Designing a minibinder against an Actinomycetota phosphoesterase

The target, a phosphoesterase (or one domain of it) from an unclassified Actinomycetota: MSRRRSMAKEESSVRIGVISDTHGYLDPGVLEVFAGVDHIIHAGDVMDARILARLATLAPVTAVAGNMDEGKLGRLPREVAGRVDGVSFVVGHKRKRLLKRLAQGKIDGFGKHDLPGLVVTGHDHLPAVEWVDGTLFLNPGSASAPHYEDDDPTVAVVESGRAGLDVRFVRLARRAGEGS

The starting binder, 94 residues long: MKEEIEQTNRVRLYDLDGKKDKKDRKKRKKWVNRLAKQMLKQFKKSSKKLKKLAKKSKNAKAEPSFSIHFAPENPGKKGGPLYEIKLTIKGKID

The site includes two target strands, A128 to W131 and D166 to R171, an acidic loop from Y148 to D152, and a helix bearing G29, E32 and V33. The binder's first strand pairs with the target's V167 to R171, while its first helix lies across the neighbouring surface. All structures and outcomes here come from computer prediction, with nothing measured in a lab. Every edit is made in the binder.

1. What does R10→L do in the first strand? Computed binding stays about level, and the starting design remains the running best. Leucine rests against target D166 as arginine does, and the backbone hydrogen bonding to target V167 survives. That pairing seems to matter more than the side chain.

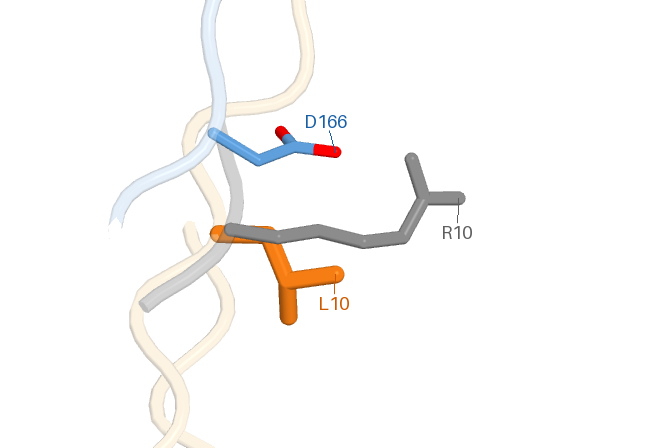
R10→L beside target D166, with the old side chain in gray, the new one in orange and target residues in blue. These views use one predicted model apiece and draw its polar contacts as dashes; only those that persist from model to model count as bonds in the text.

2. How does the binder take to K30→R in the helix and L87→Y in the third strand? Predicted affinity rises, and both edits are carried forward. Neither old residue has a steady contact, whereas R30 grazes target D150 and Y87 grazes target W131. Arginine plausibly suits the acidic loop, but such faint contacts hardly explain the gain, and neither edit is tested alone.

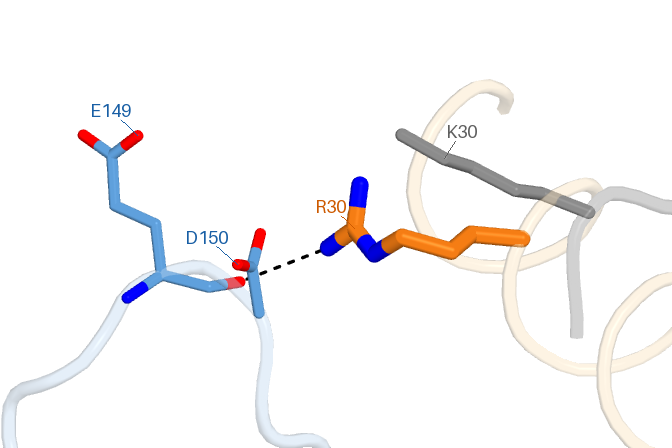
K30→R near target E149 and D150.

3. What about N9→D, R10→E and V11→F in the first strand, with Y87→E? Computed binding goes down sharply, so the variant is dropped. It has no reliable docked position from which to read contacts. In the running best, V11 nestles among target V129, W131 and F169, where phenylalanine may be too bulky. R10 forms a salt bridge with target D166, which glutamate could repel.

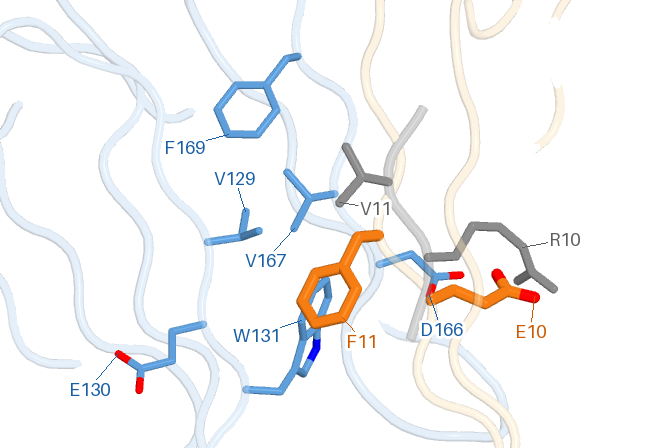
V11→F and R10→E, laid onto the earlier pose, with target V129, W131, D166 and F169.

4. What follows from N9→Y, R10→M and D15→L in the first strand, plus Q42→H in the helix? The modelled interface deteriorates, and the running best stands. Y9 still lies against target W131, and H42 keeps a hydrogen bond to its backbone. However, uncharged M10 and L15 give up salt bridges to target D166 and R171 respectively, which may account for some of the loss.

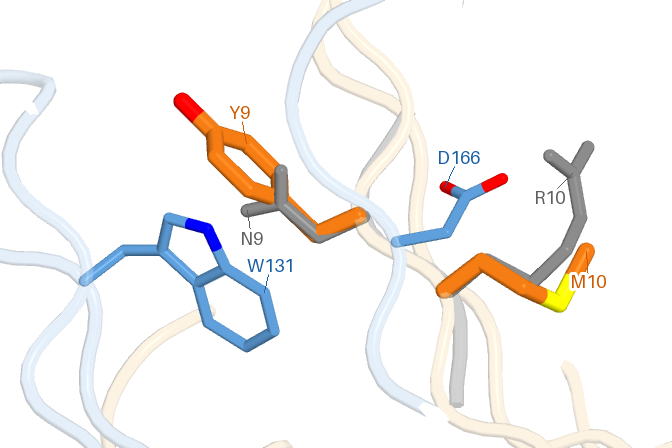
R10→M and N9→Y with target D166 and W131.

5. Where do N9→K in the strand, W31→M in the helix and the loop edits K20→D and S57→K lead? This is expected to be a much weaker binder and is set aside. The model cannot place it with confidence. Beforehand, N9 leans on target W131, binder W31 covers target F169, V170 and R171, K20 brushes target R171 and A173, and S57 has no steady partner. The cause cannot be pinned on one edit.

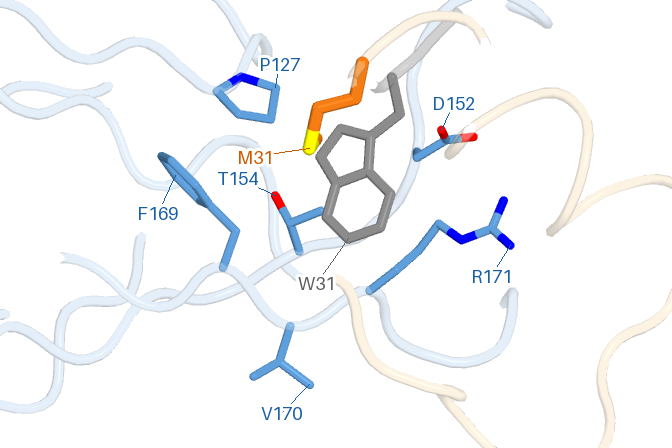
W31→M, laid onto the earlier pose, with target P127, F169, V170 and R171.

6. How does the helix respond to D24→P, R28→M, L35→A and K49→R? The set is predicted to weaken binding and is not kept. The binder shifts, and salt bridges from D24 to target R171 and from K49 to target D133 disappear. M28 only skims target R171. L35 sits against target P127 and F169, while alanine merely brushes target V129, so lost hydrophobic packing is a plausible contributor.

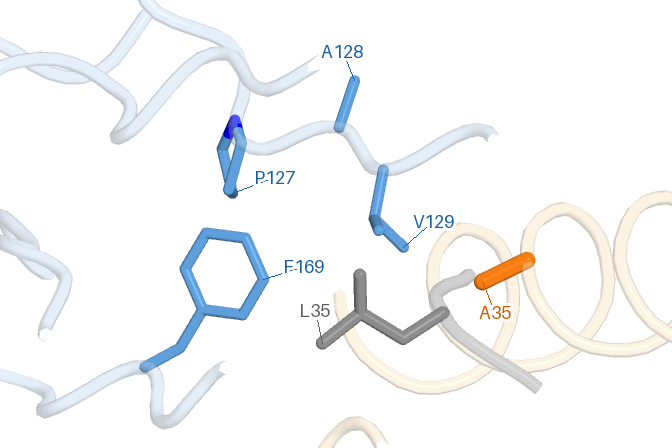
L35→A near target P127, V129 and F169.

7. What happens with N9→W and V11→M in the strand, and R34→N and M39→V in the helix? Predicted affinity falls steeply, leaving the running best unchanged. W9 stays on target W131, but M11 loses that contact, and the shorter V39 scarcely reaches target V129 and W131, which methionine presses against. Position 34 has no steady contact either way. The hydrophobic cluster around these two target residues probably fits less well.

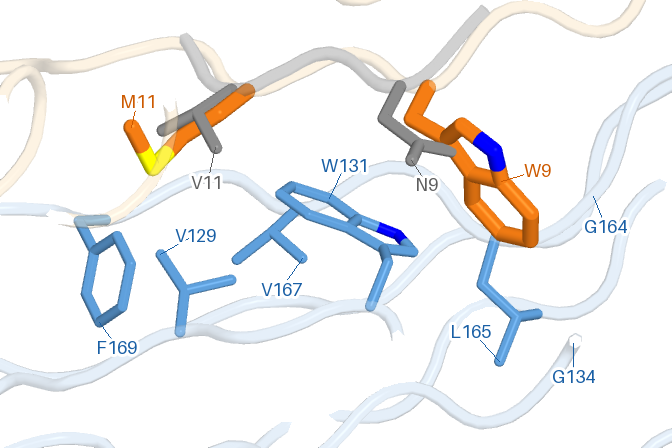
V11→M and N9→W with target V129, W131 and F169.

8. What comes of N9→Y and Y14→F in the strand, K20→R in the following loop and K27→N in the helix? Computed binding goes down, and the edits are discarded. Y9 and F14 preserve the old contacts, and N27 gains a hydrogen bond to the backbone of target D150. R20 brings a positive charge close to target R171, which may be unfavourable, although the contacts give no clear explanation.

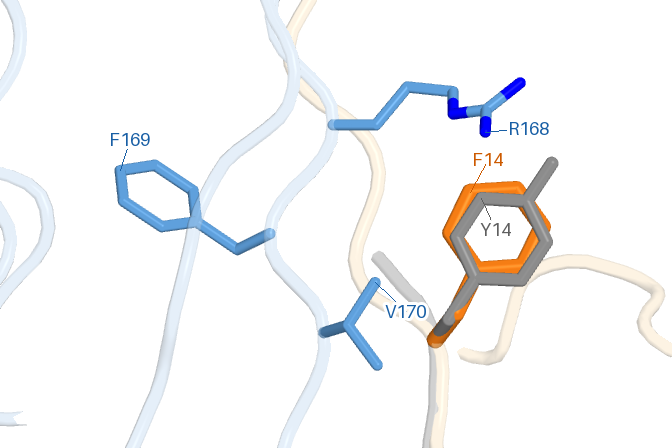
Y14→F beside target R168, F169 and V170.

9. And L16→P, just past the first strand, with D24→S, R28→N and W31→L in the helix? The variant is expected to be a weaker binder and is dropped. N28 replaces a like-charge encounter with a hydrogen bond to target R171, while S24 loses the salt bridge to it. L31 trades target F169, V170 and R171 for P127. P16 loses leucine's contacts with target G29 and L172 and its backbone hydrogen bond to target R171. Proline has no backbone NH to donate, making it a likely suspect.

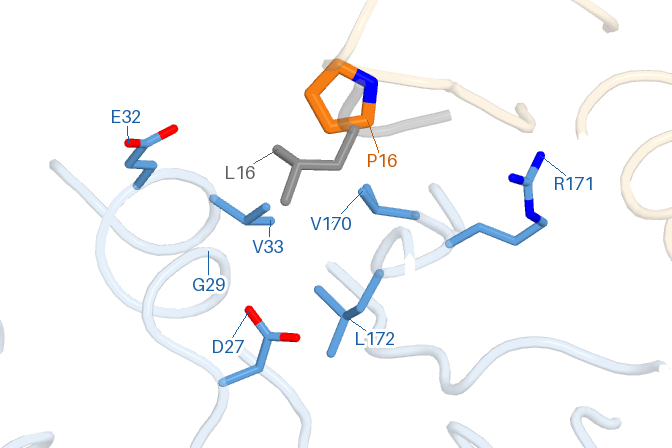
L16→P among target G29, V170, R171 and L172.

10. What is the effect of S46→K in the helix? The modelled interface improves, and this becomes the running best. Serine makes no steady contact, but the longer lysine hydrogen bonds to the backbone of target W131. As the only edit it earns the credit, probably through that added reach.

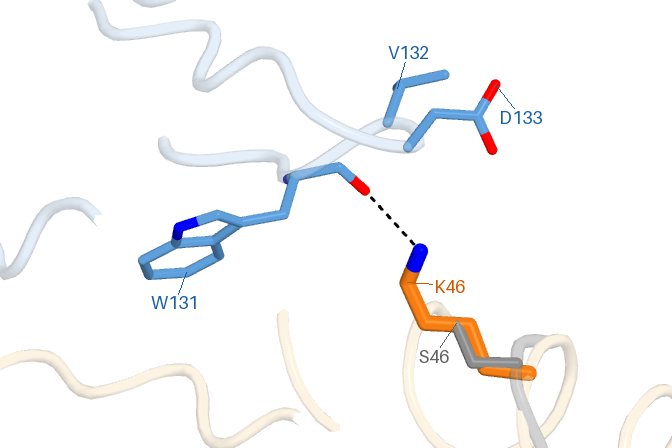
S46→K near target W131, V132 and D133.

11. What do L13→I in the strand and R28→N in the helix bring? Predicted affinity barely moves, so neither is kept. Position 13 exchanges a faint touch on target F169 for packing against target R171. N28 removes a positive charge from beside R171 but only grazes it, and binder K27 loses its salt bridge to target D152. The gains and losses may cancel.

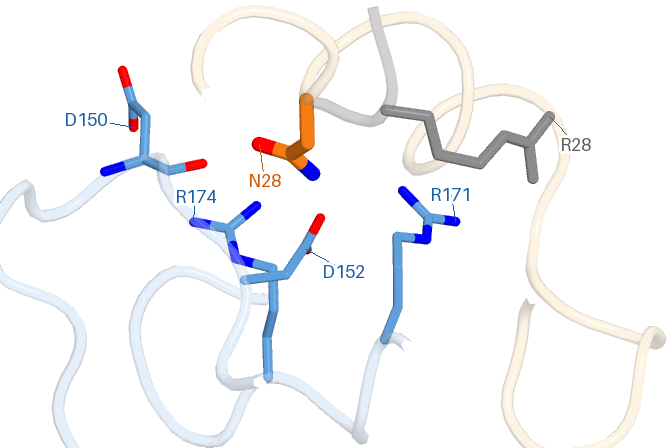
R28→N, with the old binder laid onto the new pose, near target D150, D152, R171 and R174.

12. How about R10→T in the first strand, D24→S in the helix, K78→L in a loop and I93→L in the third strand? Together they are predicted to strengthen binding, and all are carried forward. T10 gives up the salt bridge to target D166 but retains the backbone pairing, and threonine generally suits strands. S24 sheds both a salt bridge to target R171 and a possible repulsion from target D152. L78 newly brushes target E32, while position 93 stays out of contact. No single edit can be credited.

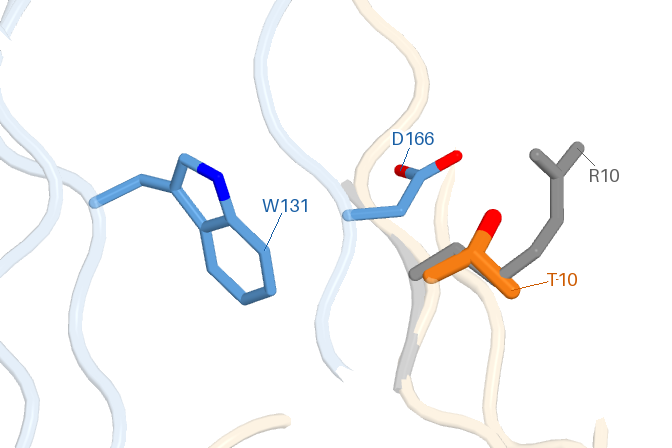
R10→T with target W131 and D166.

13. What results from L13→Y in the strand and K27→L in the helix? Predicted affinity falls, and the running best holds. Y13 lies against target R171 instead of F169. L27 still touches target D150 but cannot form lysine's salt bridge to target D152. Binder W31 and L35 also lose some packing, so the missing charge may be only part of the cost.

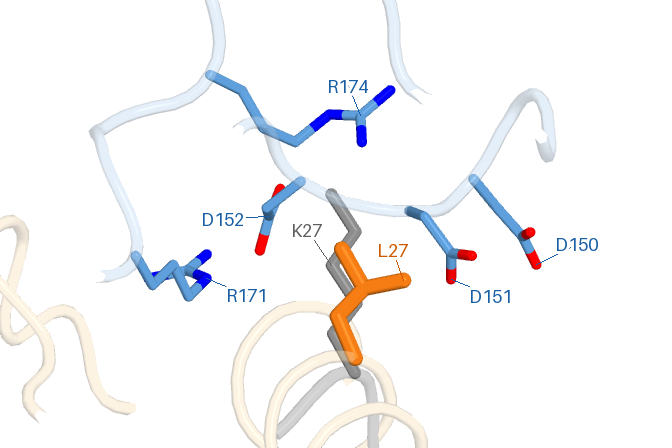
K27→L beside target D150, D151, D152 and R174.

14. How do R28→N and W31→L in the helix fare alongside A71→K in a loop and K86→T in the third strand? Computed binding goes up, giving a new running best. N28 hydrogen bonds to target R171, where arginine sets like charges together. The smaller L31 leaves target F169, V170 and R171, keeps T154 and picks up P127, while binder K27 gains contacts with the acidic loop. Positions 71 and 86 make no steady contact. The helix may seat better, though no edit is isolated.

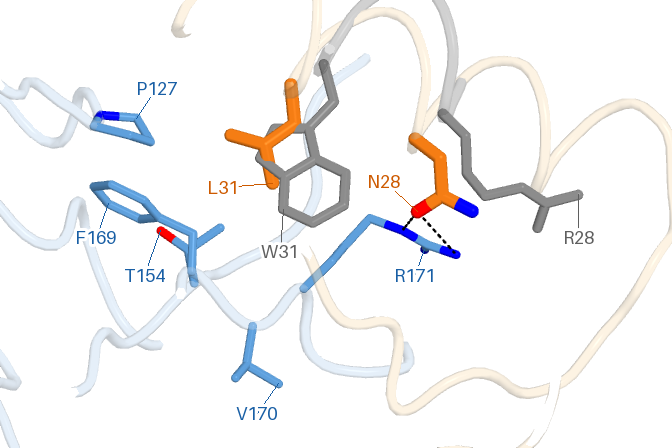
W31→L and R28→N with target P127, T154, F169 and R171.

15. What do E4→L and L13→I in the strand, L16→P just beyond it and R30→K in the helix do? The modelled interface deteriorates badly, and the variant is dropped. Positions 4 and 13 show no change in contacts, and K30 forms salt bridges with target D150 and D151. P16 loses leucine's packing on target G29, V33, V170 and L172, and binder positions 14 and 16 both lose backbone hydrogen bonds to target R171. As in variant 9, proline probably disrupts the end of the strand pairing.

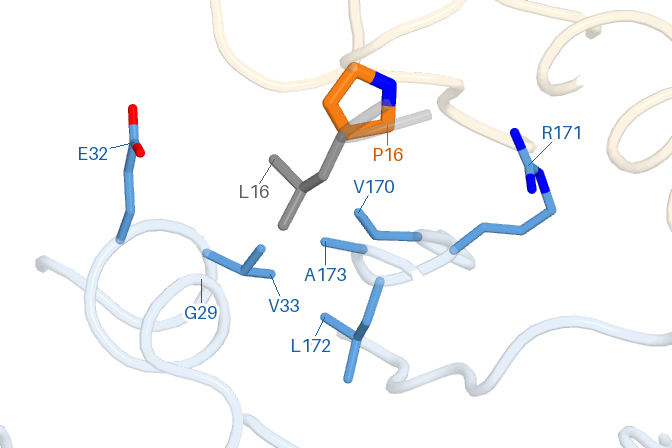
L16→P among target G29, V33, V170, R171 and L172.

The best design overall is variant 14, which accumulates the edits of variants 2, 10, 12 and 14. Its modelled interface is confident, and its predicted binding is far stronger than that of the starting design.

Its sequence: MKEEIEQTNTVRLYDLDGKKDKKSRKKNKRLVNRLAKQMLKQFKKKSKKLKKLAKKSKNAKAEPSFSIHFKPENPGKLGGPLYEITYTIKGKLD

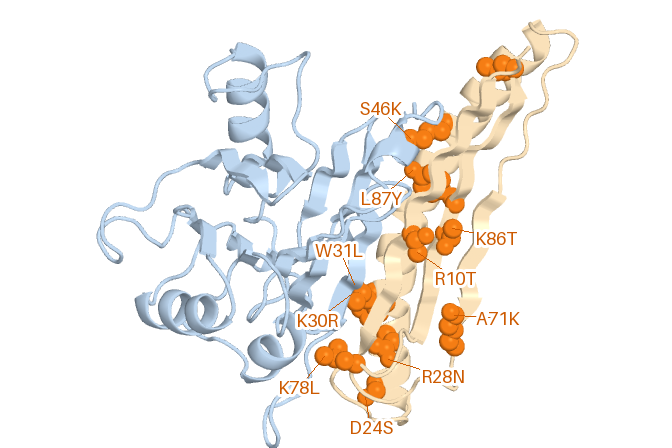
The whole final complex, with the target in pale blue, the binder in pale orange and side chains that differ from the start as orange spheres.

What does this target want from a binder? The predictions favor an unbroken strand whose positions 10, 12, 14 and 16 pair through the backbone with target V167, F169 and R171. Position 10 tolerates leucine or threonine. Compact V11, supported by L35 and M39, covers the target's hydrophobic patch of P127, V129, W131 and F169, and L16 fits against target G29, V33, V170 and L172.

Around this core, the predictions favor acidic or neutral polar partners for target R171 (D15, D17, N28) and positive side chains facing the acidic loop (K27, R30). Long polar side chains (Q38, Q42, K46) reach the target backbone from P127 to W131. Proline at 16, larger residues at 11, smaller ones at 35 or 39, replacing N9 and removing the charge at 15 or 27 all look best avoided, although each is seen only alongside other edits.